# A nanobody against a Synergistales pyrimidine/purine nucleoside phosphorylase

A histidine on an exposed strand sat at the centre of this site, offering both its ring and its backbone to a binder, with an acidic residue close by on either side. It belonged to the target, a pyrimidine/purine nucleoside phosphorylase from Synergistales.

Target sequence: MSEFINSVDVKVKVNIYCDGKVQSRTLRYPDGKTQTLGVYLPGEFEFHSDGPEKVVMTAGAVEVLFPGDKGWRLVETGGCYDVPANTVFKVRCSEISEYICDFL

Starting nanobody: QLQLQESGPGLVKPSETLSLTCTVSGGSVSDSKYYWGWIRQPPGKGLEWIGHIDADGNTKYEPSLENRVTISVDTSKNQFSLKLSSVTAADTAVYYCARERVEDGSIHRGQGTLVTVSS

Here is the predicted structure of the unmutated complex.
């Protein structure tokens, strides 16, 4: 992963969720695509995906739980997880963790 | 502060319509920052998203349920509702109403109510 992302618009207003425990910054590329760079503080969170997503961990680690999973799956830095559309899933972490989310 | 309270019958006969209401306090169903939705958890299985409605009345439903589901809002009572028609035993689950944040999909769920489909 490159240290810097170049030539993007950065949305000035930060996205803050889950009582402040999740935050992200929206980037917009010249072709109109968007992604978010985010931080999870320690906690457990539940989300619904509108469309498919791909999340790459850039620091720390999370565990994820999708419908049908028998248990939590660990995703460490450099790893990724895919989120299907229209899915309720959980994310938890015990350390500050960072990610990049692409909306597909 | 936000509270979501499910209400409705806990027992529904096969082929009939499951009907639930969610009463919202500490928030407004007219708030455009949120979708108001329904989730269920069948015994021994994971959470299943059913659908949601926005402040303007636009709905989105899980495709496999789309032909049996209606979600509606009553702004005068600060409530939203679920109707699921033609139920079978497979529709037995704990049903949760939920507020979903439009920007990120984060969820706040109610306490849930068990609905059993049985003769």
């Amino acid at each position: 992963m490159s240290e810097f992302i170049n030539s993007v618009d950065v949305k000035v207003k930060v996205n803050i969720y889950c009582d402040g425990k999740v935050q992200s910054r929206t980037l917009r590329y010249p072709d109109g695509k968007t992604q978010t760079l985010g931080v999870y503080l320690p906690g457990e969170f539940e989300f619904h995906s509108d469309g498919p997503e791909k999340v790459v961990m850039t620091a720390g680690a999370v565990e994820v739980l999708f419908p049908g999973d028998k248990g939590w799956r660990l995703v460490e830095t450099g790893g990724c997880y895919d989120v299907p559309a229209n899915t309720v899933f959980k994310v938890r972490c015990s350390e500050i963790s960072e990610y990049i989310c692409d909306f597909l | 502060q936000l509270q979501l309270q499910e209400s409705g019958p806990g027992l529904v006969k096969p082929s009939e319509t499951l009907s639930l209401t969610c009463t919202v306090s500490g928030g407004s169903v007219s708030d455009s920052k949120y979708y108001w939705g329904w989730i269920r958890q069948p015994p021994g299985k994971g959470l299943e998203w059913i659908g949601h409605i926005d402040a303007d009345g636009n709905t989105k439903y899980e495709p496999s349920l789309e032909n049996r589901v209606t979600i509606s809002v009553d702004t005068s009572k600060n409530q939203f509702s679920l109707k699921l028609s033609s139920v079978t035993a497979a529709d037995t689950a704990v049903y949760y109403c939920a507020r979903e944040r439009v920007e990120d999909g984060s969820i706040h769920r109610g306490q849930g109510t068990l609905v059993t489909v049985s003769s």

All structures and binding outcomes here were a model's predictions, computed rather than measured. Residues are numbered sequentially along each chain, without an antibody numbering scheme.

At the start, the binder's CDR3 lay along that strand, with backbone hydrogen bonds from G105 to target H48 and from I107 to target E46. Binder R101 and D104 reached toward target I16 and Y17, while framework residues I39, L47 and W49 gathered around target V88. Each candidate was made from, and compared with, the best design so far, called the template.

## CDR3 around target H48 and Y17

E100K reversed a charge in CDR3, and the candidate scored far above the starting design, becoming the template. The glutamate had rested against target H48 and hydrogen-bonded to it. Lysine kept those contacts, added a hydrogen bond to the H48 backbone and formed a salt bridge with target D50. Elsewhere, binder K60 let go of D50, and at target N86 a hydrogen bond from binder E62 appeared as packing by W49 was lost. A positive charge probably suited the neighbourhood of D50 much better than another acid.

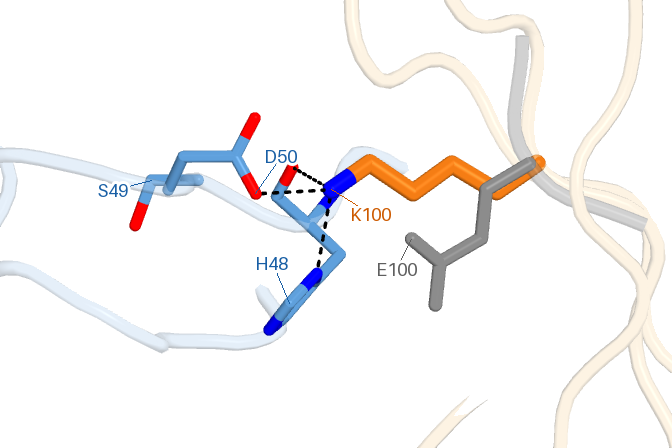
E100K beside target H48 and D50, with the old side chain in gray, the new one in orange and target residues in blue. Each close-up shows one of several predicted models, with close polar atoms joined by dashes; the text follows the consensus of the predictions, so the two can differ.

With R101M+G105Y, predicted affinity was lower than the template's. Binder R101 had hydrogen-bonded to the backbone of target I16 and leaned on Y17, whereas methionine found no lasting partner. The tyrosine kept the backbone bond to target H48, pressed against F47, H48 and F89, and hydrogen-bonded to E53. These added contacts brought no net benefit, and the pair alone could not show which substitution was responsible.

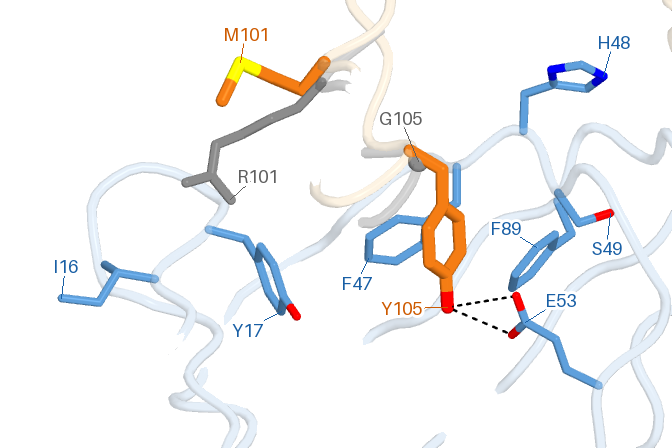
R101M+G105Y with target I16, Y17, F47, H48, E53 and F89.

K100H+R101W was far less likely to bind, by the model. No reliable placement of the nanobody emerged, so its new contacts could not be read. A mostly neutral histidine would be a poor replacement for lysine opposite target D50, although the bulky tryptophan near target Y17 may also have contributed.

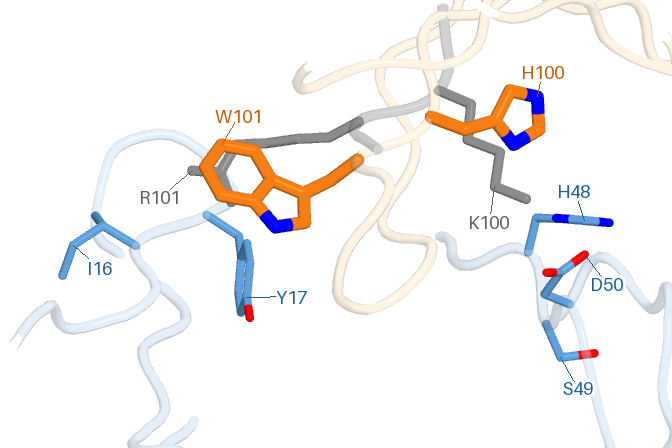
K100H+R101W near target I16, Y17, H48 and D50.

Further along CDR3, S106L+I107T scored far below the template. Binder S106 had lain against target F47, and I107 against E46 and F47, but the model could not settle on a bound arrangement for the candidate. Enlarging one side chain while making its neighbour smaller and more polar may have upset the pairing with the target strand.

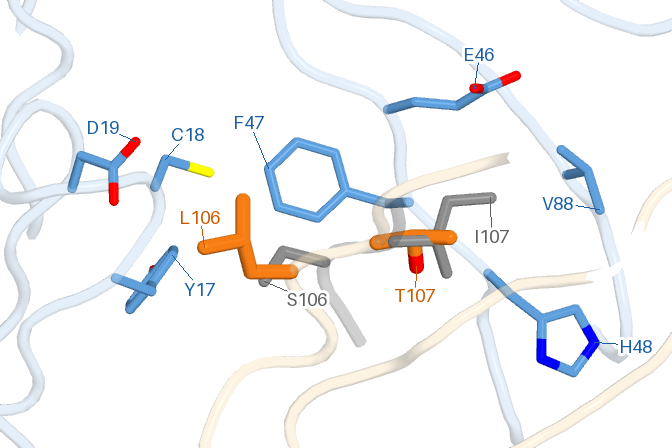
S106L+I107T laid onto the template's pose, beside target Y17, E46, F47 and V88.

R101H+D104S was predicted to be harmless but no improvement, so the template stayed. Both new side chains touched target Y17, as the old ones had. The hydrogen bond to target I16 disappeared, along with binder K100's bond to the H48 backbone and binder I39's contact with target V88. Neither the arginine nor the aspartate therefore seemed essential.

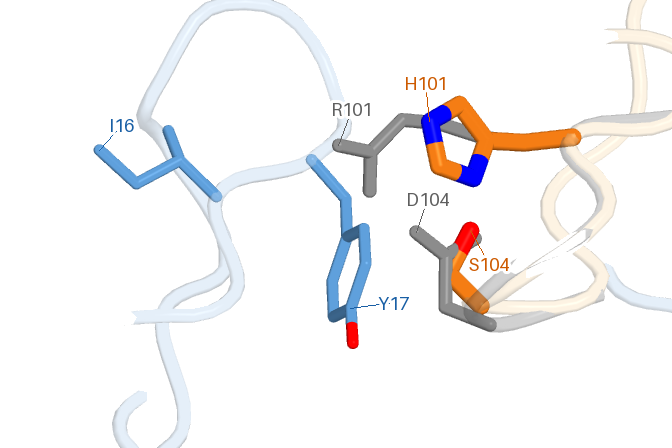
R101H+D104S next to target I16 and Y17.

## The target strand from E46 to H48

Predicted affinity fell sharply with K100E+I107D, and the nanobody had no dependable pose. Position 100 returned to an acid near target D50, while position 107 traded a hydrocarbon for a carboxylate beside target E46. The starting design had formed a defined interface with E100, which suggested that the aspartate did damage of its own, perhaps through repulsion and lost packing.

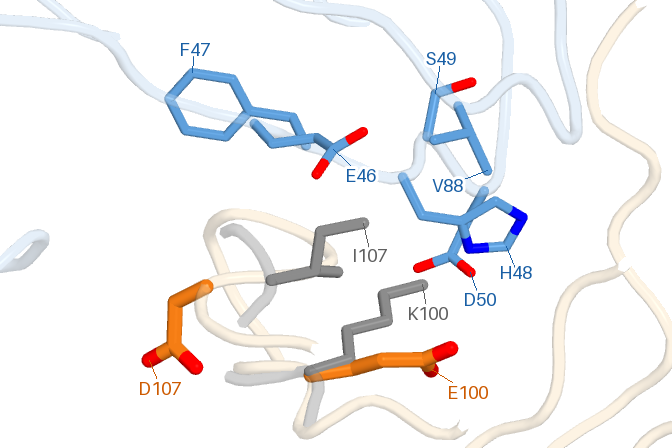
K100E+I107D superimposed on the template's pose, with target E46, F47, H48 and D50.

G105Y on its own scored below the template. Like glycine, the tyrosine made the backbone bond to target H48, and it added a hydrogen bond to target E53. The contacts did not explain the decline. Glycine can adopt backbone angles that are costly for other residues, and the loop may have relied on that freedom.

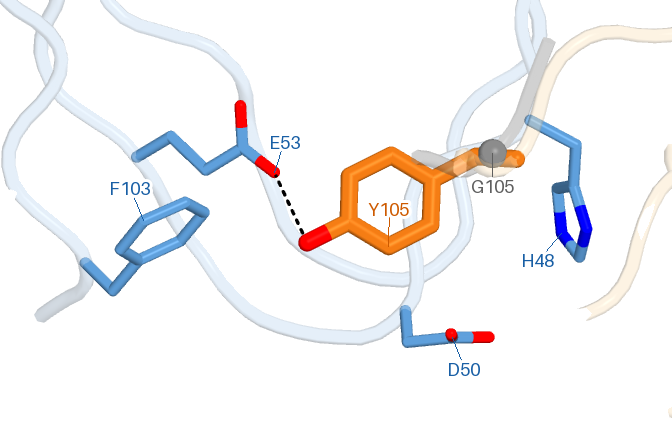
G105Y among target H48, D50, E53 and F103.

G105F, the same ring without its hydroxyl, was also predicted to be harmful. The backbone bond to target H48 survived, and the ring lay against target D50. The hydroxyl was thus unlikely to have been tyrosine's only problem, and bulk or lost flexibility fitted both results.

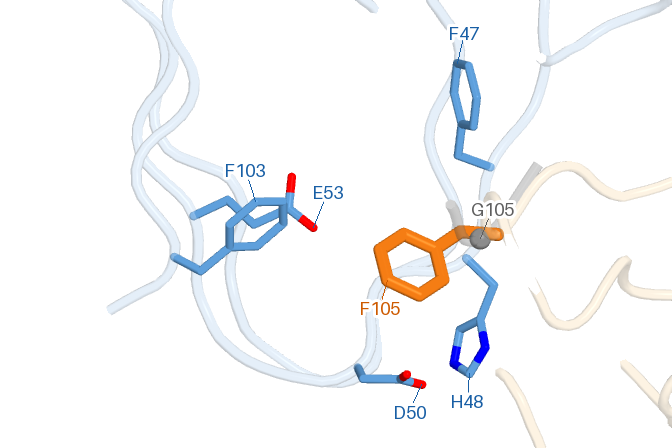
G105F with target F47, H48, D50 and E53.

By the model, D104W+I107V was less likely to bind. Where the aspartate had touched only target Y17, tryptophan spread across target N15, Y17, T36 and F103. Valine preserved isoleucine's backbone bond to target E46 and its packing on E46 and F47, and also met H48. The wider footprint did not account for the loss, and neither substitution was tested alone.

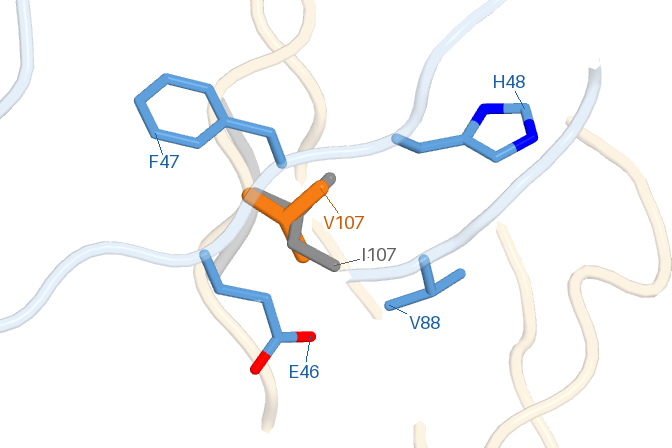
I107V against target E46, F47, H48 and V88.

## CDR1 and the loop facing target Y17 and F47

Y35A+D104N scored above the template and replaced it, with K100 carried along. Binder position 35, in CDR1, made no steady target contact as either tyrosine or alanine. Asparagine at 104 kept target Y17 and also reached F47, and binder E103 settled against Y17. Meanwhile, binder K100 lost its packing and backbone bond with target H48, and R109 its packing on target E46. A neutral amide may have sat more comfortably than an acid between aromatic rings, but an indirect effect of Y35A was also possible.

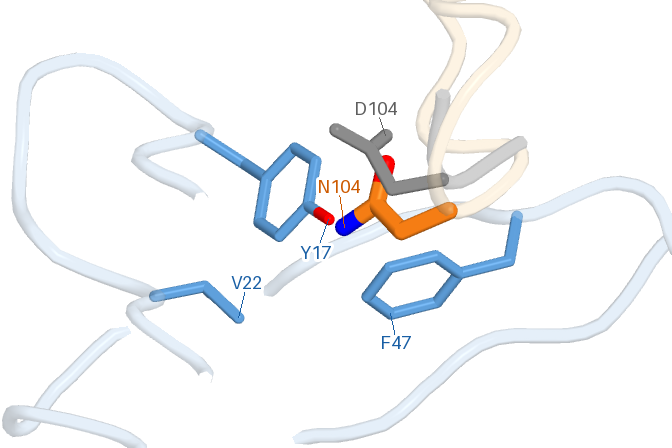
D104N beside target Y17, V22 and F47.

E103D+G105A was predicted to be very harmful. The shorter acid at 103 no longer reached target Y17, while alanine kept the backbone bond to target H48 and touched F47. Neighbouring contacts shifted too: binder R101 lost target I16 and Y17, and N104 lost F47, although K100, S106 and R109 made gains. Even a methyl group at 105 may have reshaped the loop, but its effect could not be separated from that of E103D.

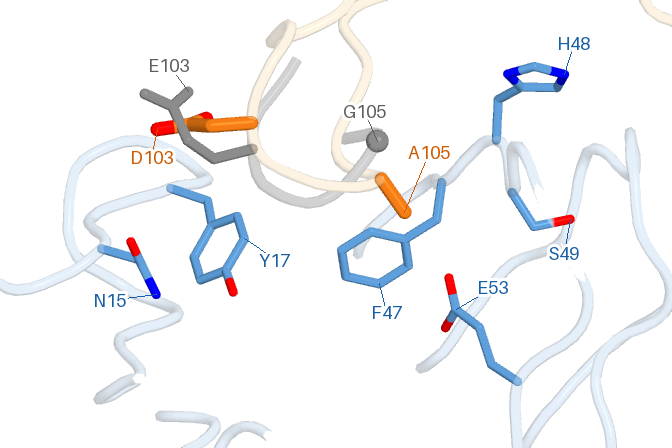
E103D+G105A with target N15, Y17, F47 and H48.

For R101H+G105D, predicted affinity was lower. Histidine gave up the arginine's hold on target I16 and Y17, and binder E103 and N104 slipped off target Y17 and F47, respectively. The aspartate retained the backbone bond to target H48 and lay against that residue, but brought its negative charge close to target D50 and E53. Since R101H had been tolerated in an earlier pair, G105D was the likelier cause.

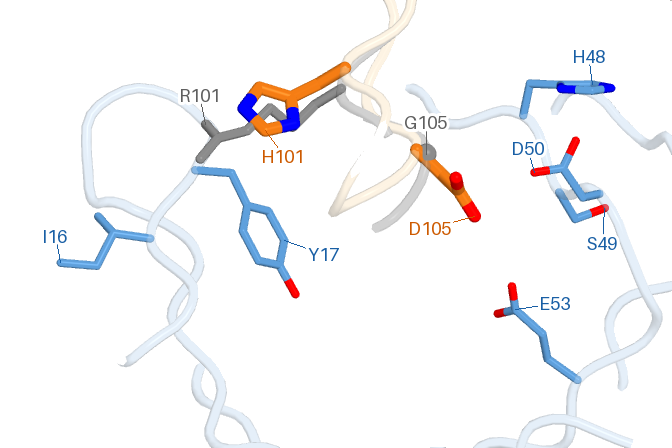
R101H+G105D near target Y17, H48, D50 and E53.

## CDR3 between target E46 and D50

K100E+I107G left the candidate far less likely to bind, by the model, and its position on the target was uncertain. Glutamate could not replace lysine's salt bridge with target D50, and glycine had no side chain to cover target E46 and F47. The pair plausibly loosened the loop at both ends of this stretch.

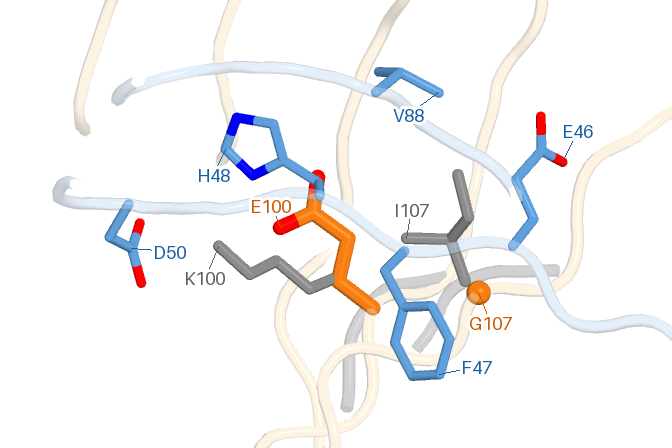
K100E+I107G placed on the template's pose, beside target E46, F47, H48 and D50.

The single substitution S106G scored below the template. Serine had packed against target F47, whereas glycine only grazed E46 and F47. Binder E103 also lost target Y17, and N104 lost F47. The small serine side chain seemed to provide direct contact while steadying the residues before it.

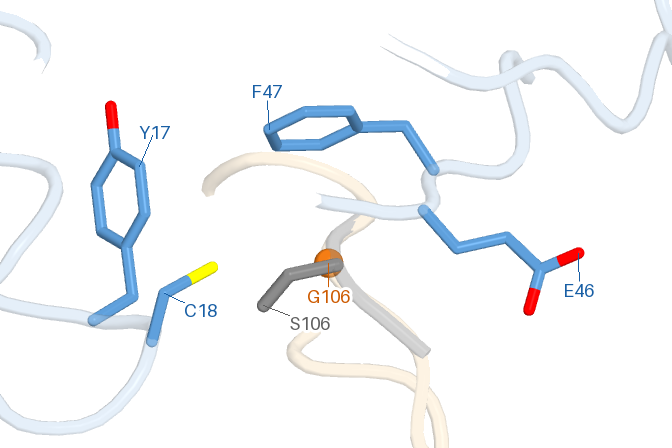
S106G with target Y17, E46 and F47.

Predicted affinity was much lower for K100N+N104M. Asparagine at 100 still hydrogen-bonded to target H48, but the salt bridge with D50 was gone. Methionine at 104 touched target N15 and Y17 instead of Y17 and F47. Binder R101 and E103 lost their packing on Y17 as S106 moved onto it, and binder K60 replaced E62 at target N86. The result was consistent with a need for positive charge at 100, though methionine may have shared the blame.

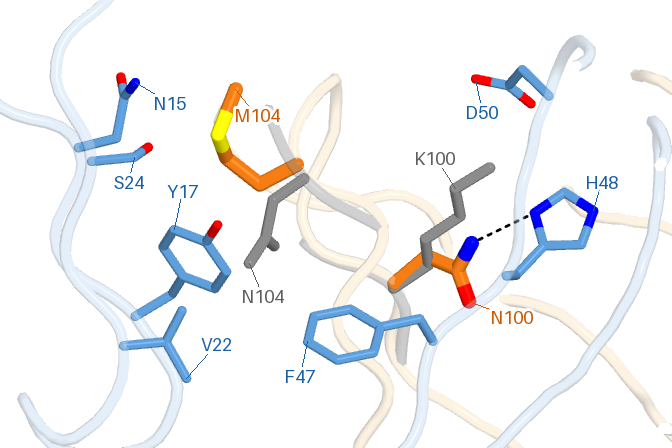
K100N+N104M among target N15, Y17, F47, H48 and D50.

N104D+I107E scored far below the template and yielded no trustworthy complex. Aspartate at 104 had been compatible with earlier templates, so suspicion fell mainly on the glutamate. It put a negative charge where isoleucine had covered target F47 and the acidic E46.

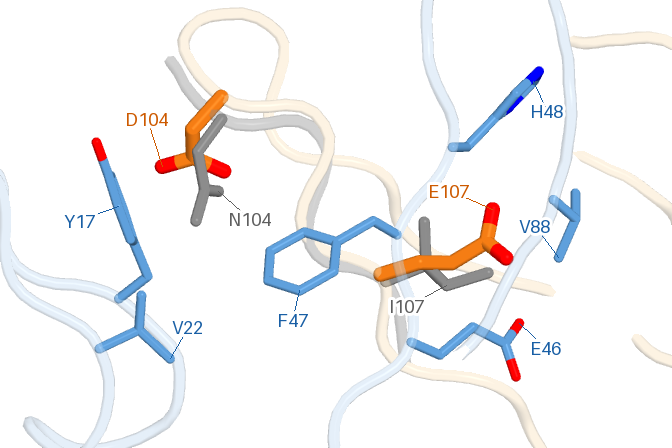
N104D+I107E overlaid on the template's pose, with target Y17, E46, F47 and V88.

## The sheet around target N15 and Y17

R101M+N104R was predicted to be helpful, and both substitutions were kept. Methionine lost the backbone hydrogen bond to target I16 but stayed against Y17. Arginine at 104 left target F47, lay along N15 and Y17, and hydrogen-bonded to T26. Binder E103 came off Y17, and R109 regained its packing on target E46. Arginine's long stem and polar tip may have suited this partly aromatic, partly polar surface, although neither substitution was isolated.

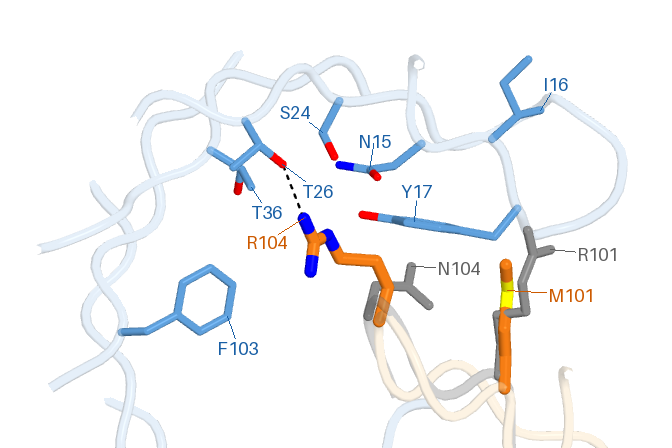
R101M+N104R beside target N15, I16, Y17 and T26.

## The whole interface

The best design overall carried Y35A+E100K+R101M+D104R relative to the start. It scored far above the starting nanobody, and its interface was predicted with confidence.

Final sequence: QLQLQESGPGLVKPSETLSLTCTVSGGSVSDSKYAWGWIRQPPGKGLEWIGHIDADGNTKYEPSLENRVTISVDTSKNQFSLKLSSVTAADTAVYYCARKMVERGSIHRGQGTLVTVSS

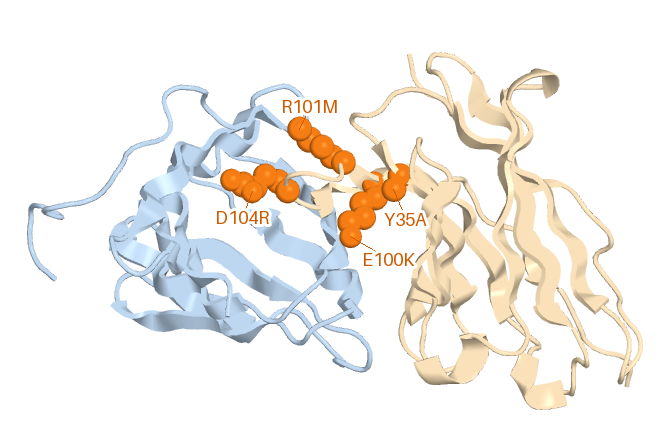
The final complex, with the target in pale blue, the binder in pale orange and the side chains of Y35A+E100K+R101M+D104R as orange spheres.

The predictions favored a CDR3 paired backbone to backbone with target E46 and H48, together with a lysine at binder position 100 to reach H48 and D50. That lysine was the only gain traced to a single substitution. Along the paired stretch, they favored glycine at 105, a small serine at 106 against target F47, and hydrophobic isoleucine at 107.

Binder positions 101 and 104 accepted more variety, and the best combination placed methionine and arginine against target Y17, with the arginine extending to T26. The framework, which was never varied, supplied hydrophobic I39, L47 and W49 around target V88, E62 at target N86, and a salt bridge from R109 to target E46.

The predictions disfavored adding a side chain at binder position 105 or removing the one at 106. They also went against candidates that gave up the positive charge at 100 or brought acids near target E46, D50 and E53. Large aromatic side chains added contacts in several candidates, but none of those candidates gained predicted affinity.